# Side-chain changes in a minibinder against a peptidylprolyl isomerase

This site on a vertebrate peptidylprolyl isomerase sets aromatic and aliphatic side chains among loops rich in charged and polar groups. A binder has to cover the nonpolar surface while compensating any polar group it shields from water. The starting design is a 63-residue helical minibinder. All structures and changes in binding described here come from computation, not from measurement.

Target sequence: MAAAVPQRAWTVEQLRSEQLPKKDIIKFLQDHGSDSFLAEHKLLGNIKNVAKTANKDHLVTAYNHLFESKRFKGTETISKVSEQVKNVKLNDDKQKDSKSEETLDEGPPKYTKSVLKKGDKTNFPKKGDVVHCWYTGTLPDGTVFDTNIQTSSKKKKNAKPLSFKVGVGKVIRGWDEALLTMSKGEKARLEIEPEWAYGKKGQPDAKIPPNTKLIFEVELVDID

Starting design: GEEELEQFMRQFMFQRRMFMAYLENGGPSEEDYRDFREFMREGMREYRRLRREAERERAEAAQ

The two are predicted to dock like this:
Amino acid sequence: MAAAVPQRAWTVEQLRSEQLPKKDIIKFLQDHGSDSFLAEHKLLGNIKNVAKTANKDHLVTAYNHLFESKRFKGTETISKVSEQVKNVKLNDDKQKDSKSEETLDEGPPKYTKSVLKKGDKTNFPKKGDVVHCWYTGTLPDGTVFDTNIQTSSKKKKNAKPLSFKVGVGKVIRGWDEALLTMSKGEKARLEIEPEWAYGKKGQPDAKIPPNTKLIFEVELVDID
Amino acid sequence: GEEELEQFMRQFMFQRRMFMAYLENGGPSEEDYRDFREFMREGMREYRRLRREAERERAEAAQ
Repeated sequence: MAAAVPQRAWTVEQLRSEQLPKKDIIKFLQDHGSDSFLAEHKLLGNIKNVAKTANKDHLVTAYNHLFESKRFKGTETISKVSEQVKNVKLNDDKQKDSKSEETLDEGPPKYTKSVLKKGDKTNFPKKGDVVHCWYTGTLPDGTVFDTNIQTSSKKKKNAKPLSFKVGVGKVIRGWDEALLTMSKGEKARLEIEPEWAYGKKGQPDAKIPPNTKLIFEVELVDID
Repeated sequence: GEEELEQFMRQFMFQRRMFMAYLENGGPSEEDYRDFREFMREGMREYRRLRREAERERAEAAQ
């Protein structure tokens, strides 16, 4: 017997009914759909924001696709992700791209940065540059929840820094903001409030509770 | 090898979680959804490559 598989909670008629708010459907989809499924259907993010852009037809389509594709939460192993990717379809083509991709600075930053090791102070990444970083992430109680630092001499030979485009929303906001201020070779301690990290949801699979501040030590080793 | 596969899996899962948090922070653009799909696709391709390499090395060591 497979683990508990989500069951359909509503008929299509119920989904289209005014008695069932879009918010409840979005919550159901977010509770049961894999992350890649939710991205495909544009259902990621705050439920109120999603409800502003998704209509009932969109939600009915996504609901049916969830059960037809069986792309449920907890099926996001690397091997199962391949199946999800091949099913990518654009059902609702929204042209209203906002030109302002940058997050507005609407008050004090939701993070602090402390320099642990000075960089070269001449090579700073620009938005869109690929940066290469070593990092350790710690909860406020001192628990390490993730790191790419290897302590074994054997593993150090094979260790590779994390690489990503900076300043364009490929990492949590606290990282994007901080790395644009770091020069090559700089190591910094970042304390990131949950609003600029994983928010109210946290990341249970990574043992990050809801509304948790994260502490990172990040070393910027290279900029492409 | 097995060590490279483990390192890749750890970093890929970390980066996926951060990318997901970004996508949840506000209404993602069409390009953001495309970028996430490409990120997942490339990750799966690399995972398969590393898994096959690790399996081949294991089989050779057993001879």

Each step alters the working design, the best variant so far, and is compared with it.

## 1. Q15L

Q15L, in helix 1, is predicted to strengthen binding greatly. The starting design has no reliable placement, whereas L15 rests against target L162 and F164. Leucine probably suits these nonpolar strand residues better than a polar amide does. This variant becomes the working design.

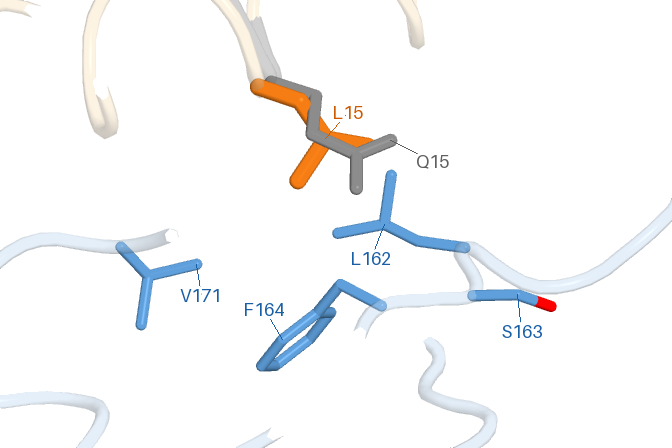
Q15L beside target L162 and F164, with the old side chain gray, the new one orange and target residues blue. Each close-up shows one of several predicted models, with close polar atoms joined by dashes; only those that persist from model to model count as bonds in the text.

## 2. F19L

With F19L in helix 1, the design ranks worse, so F19 stays. Both side chains touch target K170, but the ring may cover the lysine's hydrocarbon stem more fully. Binder E24 also loses contact with target G45.

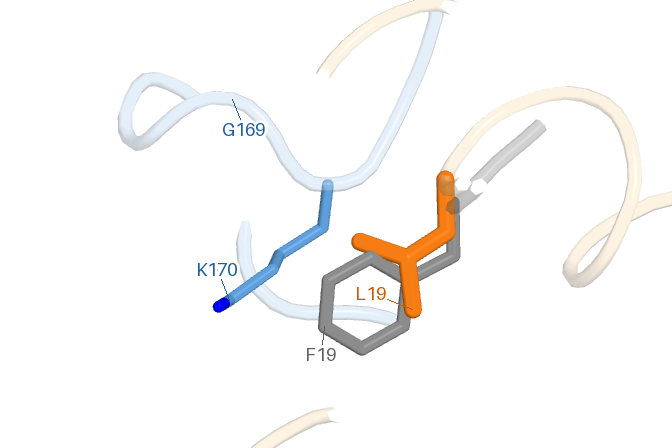
F19L beside target G169 and K170.

## 3. E24W and D35Q

E24W in helix 1 and D35Q in helix 2 leave predicted binding about the same and are not kept. W24 adds packing against target Q30, L38 and L44 and a hydrogen bond to the target's D35. However, the salt bridges from binder E24 and D35 to target K201 and K170, respectively, disappear. The gains and losses may cancel.

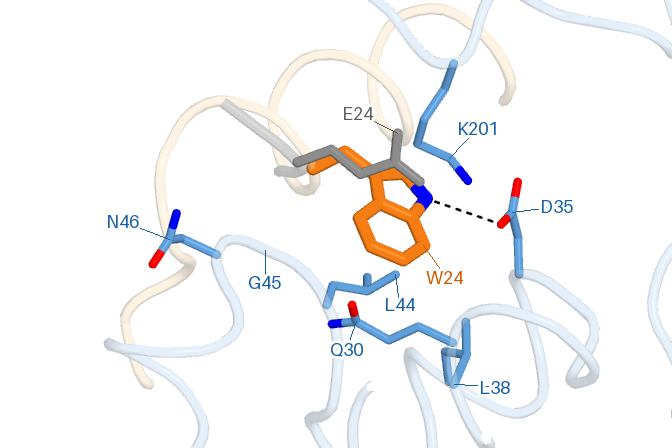
E24W among target Q30, D35, L38, L44 and K201.

## 4. Q7Y

Q7Y, early in helix 1, scores far below the working design and is dropped. Q7 hydrogen-bonds to the backbone of target N158 and K160. Tyrosine still lies against target A159 and K160, but bonds to the N148 backbone instead. The slimmer amide appears to fit this stretch better than a rigid ring.

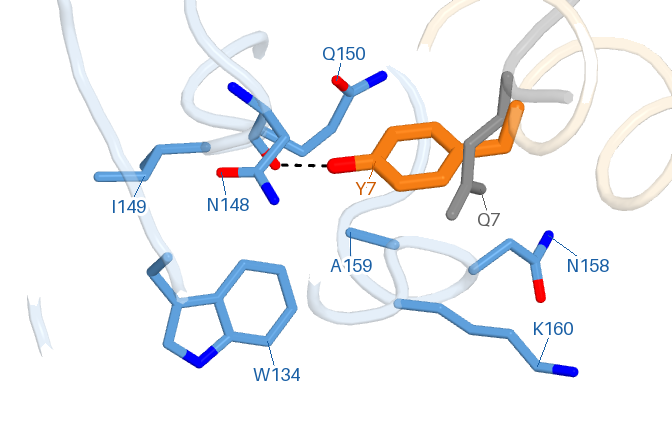
Q7Y near target N148, N158, A159 and K160.

## 5. Q11W and R17F

Together, Q11W and R17F in helix 1 are predicted to weaken binding sharply, and neither is kept. Q11 hydrogen-bonds to the backbone of target K160 and L162, while R17 lies against target Y198, Q203 and A206. The variant cannot be placed reliably. Losing the glutamine's bonds may contribute, but the two effects cannot be separated.

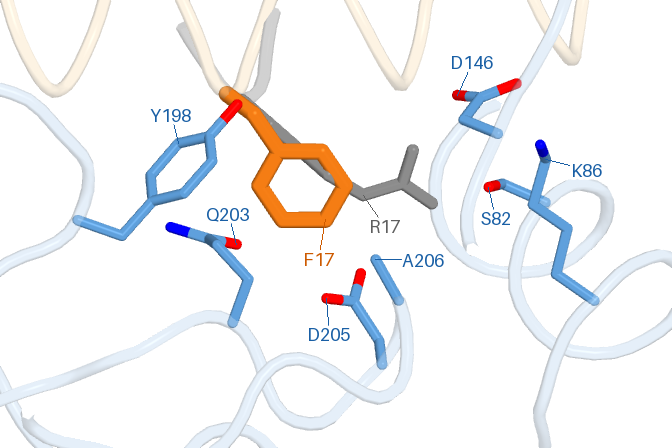
R17F laid onto the earlier design's pose, near target Y198, Q203 and A206.

## 6. Q7Y and N25R

Pairing Q7Y with N25R, late in helix 1, ranks worse and is set aside. Y7 bonds to the backbone of target N148 and K160 but again misses N158. N25 only grazes target E195 and A197, and R25 finds no lasting partner. Why the penalty is smaller than for Q7Y alone is uncertain.

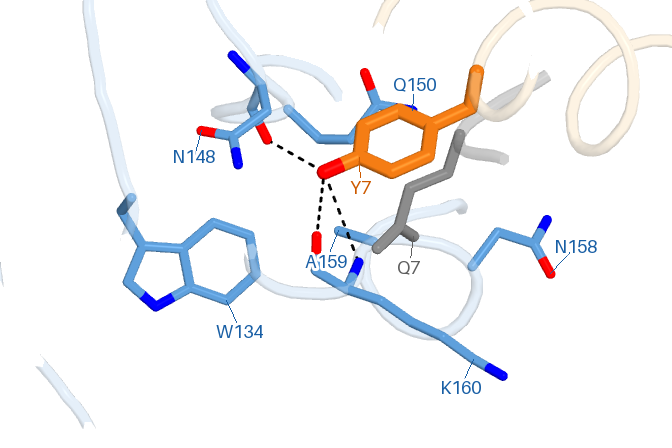
Q7Y near target N148, Q150, N158 and K160.

## 7. M18Y

The M18Y variant is predicted to bind far more weakly and is discarded. From helix 1, M18 nestles among target V171, I172, W175 and F216. With tyrosine, no dependable binding arrangement emerges. This nonpolar pocket probably accommodates flexible methionine more easily than a stiff ring tipped with a hydroxyl.

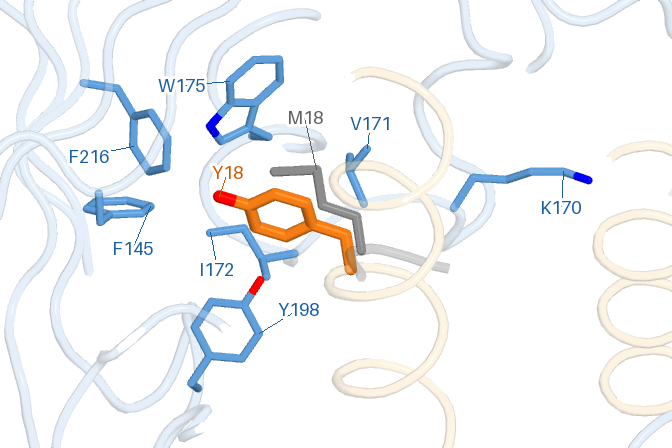
M18Y among target V171, I172, W175 and F216.

## 8. E24Y and P28V

E24Y with the loop change P28V scores about level with the working design, which stays as it is. Y24 meets target Q30, L44 and G45 but gives up the K201 salt bridge. V28 keeps proline's contact with target L44 and loses G45. As in step 3, new aromatic packing may merely offset what is lost.

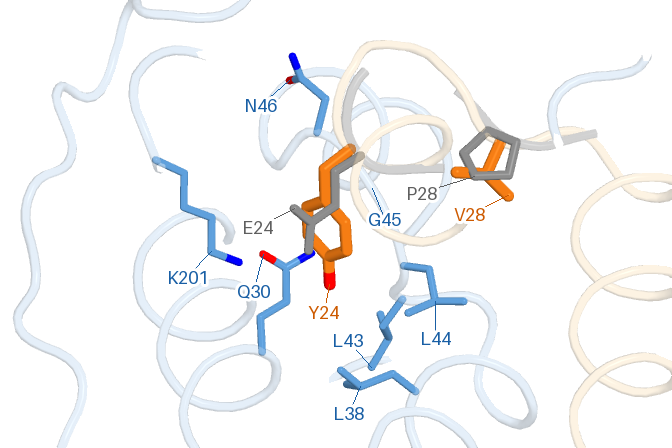
E24Y and P28V near target Q30, L44, G45 and K201.

## 9. Q11M and R37M

With Q11M in helix 1 and R37M in helix 2, the design ranks far worse and is rejected. It has no trustworthy position on the target. R37 only skims target A39, so the likelier cost is losing the bonds from Q11 to the target's K160 and L162 backbone, although neither change is isolated.

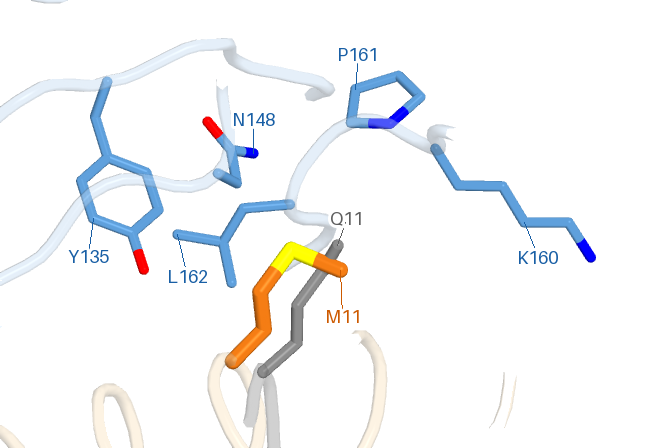
Q11M near target N148, K160 and L162.

## 10. G26Q and G27N

Changing two loop glycines, G26Q and G27N, is predicted to strengthen binding, and both changes are carried forward. The glycines only brush the target around N49. The binder now shifts, and Q26 hydrogen-bonds to the backbone of target E195, while N27 has no consistent partner. That bond may help, as may a less flexible loop, but neither change is tested alone.

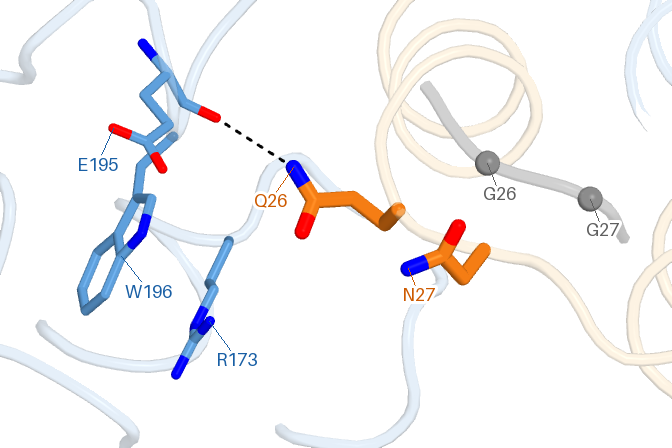
G26Q and G27N near target R173, E195 and W196, with the old binder laid onto the new pose.

## 11. F14L

F14L, in helix 1, makes little difference to predicted binding and is not adopted. F14 touches target Y135, D146, L162, W175 and F216, of which leucine retains only Y135 and L162. As the binder shifts, its Q11 loses the bond to target L162, but its M18 reaches target F216, perhaps compensating.

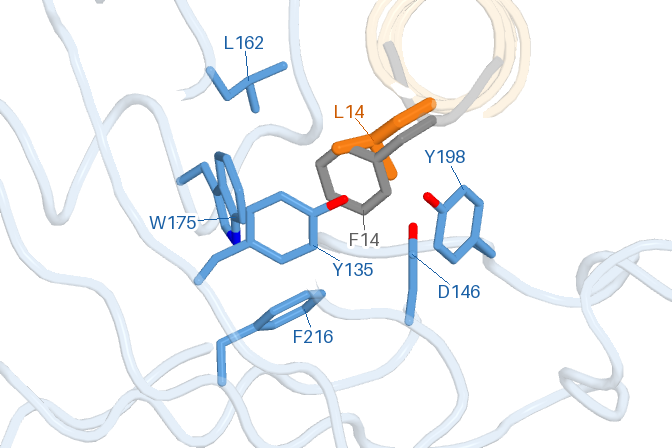
F14L among target Y135, D146, L162, W175 and F216.

## 12. L15Q and A21R

L15Q and A21R, both in helix 1, score far below the working design and are dropped. A21 rests against target Y198, and arginine adds target I172 and backbone bonds to E195 and A197 as the binder moves. Q15 keeps target L162 but loses F164. Step 1 suggests that removing the leucine is costly, while arginine's own effect remains unresolved.

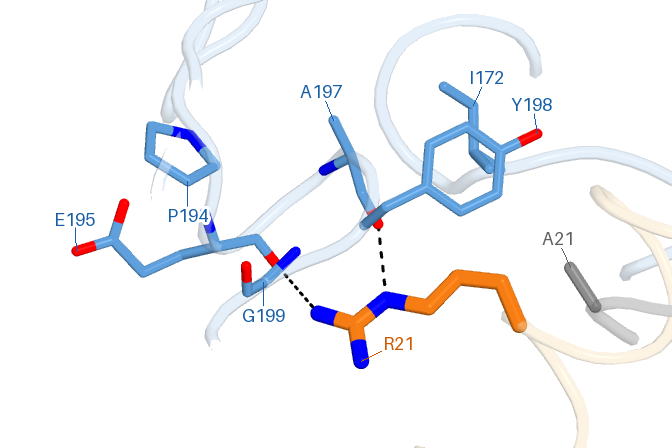
A21R near target I172, E195, A197 and Y198.

## 13. D32N and R37K

The variant with D32N and R37K in helix 2 is predicted to bind much more tightly and becomes the working design. D32 has no persistent partner, whereas N32 hydrogen-bonds to the backbone of target V168 in a shifted pose. Unlike aspartate, asparagine can donate a hydrogen bond. R37 leans on target I78, while K37 only grazes I78 and S82. The new bond is a plausible cause, though the gain belongs to the pair.

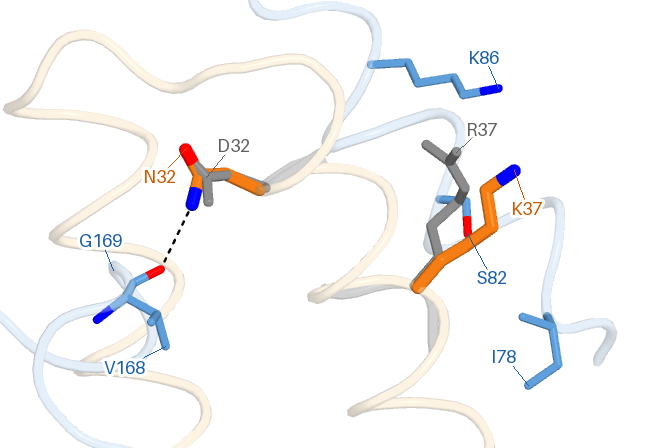
D32N and R37K near target I78, S82 and V168, with the old binder laid onto the new pose.

## 14. N25Y and Q26W

N25Y and Q26W, where helix 1 meets the loop, are predicted to weaken binding greatly, so neither stays. Q26 now hydrogen-bonds to target R173 and the E195 backbone, whereas W26 merely lies against target R173 and W196. Y25 takes over the E195 bond, but the binder moves and its N32 loses target V168. The two rings may crowd this polar edge.

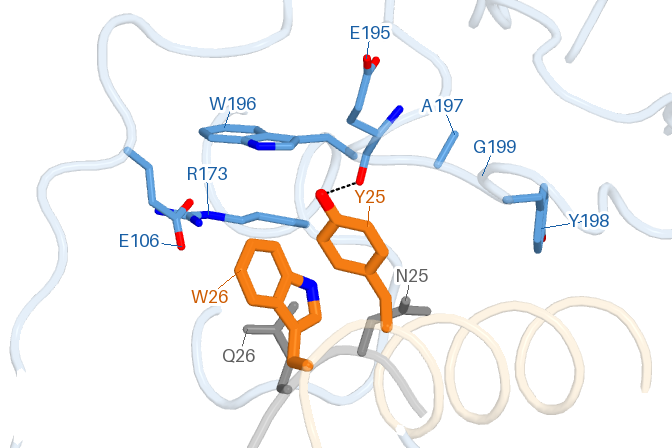
N25Y and Q26W near target R173, E195 and W196.

## 15. F14W and Y22N

F14W with Y22N, both in helix 1, ranks far worse and is discarded. W14 gains hydrogen bonds to target Y135 and D146 but loses F216. N22 keeps tyrosine's contact with target G169 and bonds to the V171 backbone. Meanwhile the pose shifts, and binder Q7 loses its bonds to target N158 and K160. That displacement may outweigh the new bonds, and either change could be responsible.

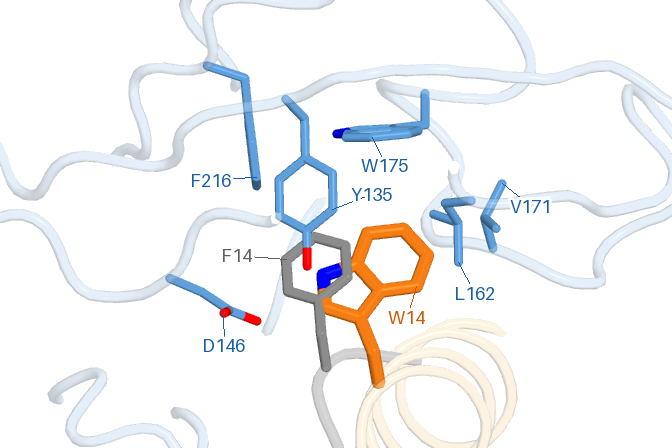
F14W among target Y135, D146, L162, W175 and F216.

## The final design and what the target favors

The best design, from step 13, carries Q15L, G26Q, G27N, D32N and R37K. It ranks far better than the start, and its interface is predicted with confidence.

Final design: GEEELEQFMRQFMFLRRMFMAYLENQNPSEENYRDFKEFMREGMREYRRLRREAERERAEAAQ

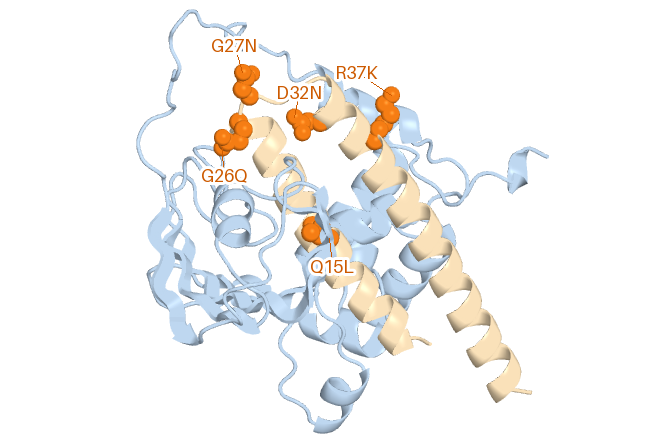
The final complex, with the target pale blue, the binder pale orange and side chains that differ from the start as orange spheres.

The predictions favor a nonpolar core on helix 1: L15 against target L162 and F164, flexible M18 against target V171, I172 and W175, and aromatic F19 over target K170. Binder position 14 accepts phenylalanine or leucine. Around this core, they favor amides that bond to the target's backbone: Q7 and Q11 along target N158 to L162, Q26 at target E195 and N32 at target V168, the last two supported only by paired changes.

They disfavor glutamine at binder position 15 and tyrosine at 7 or 18, as well as the pairs that replace Q11 or put large rings at 25 and 26. Extra contacts appear to offer little when they displace the existing backbone hydrogen bonds.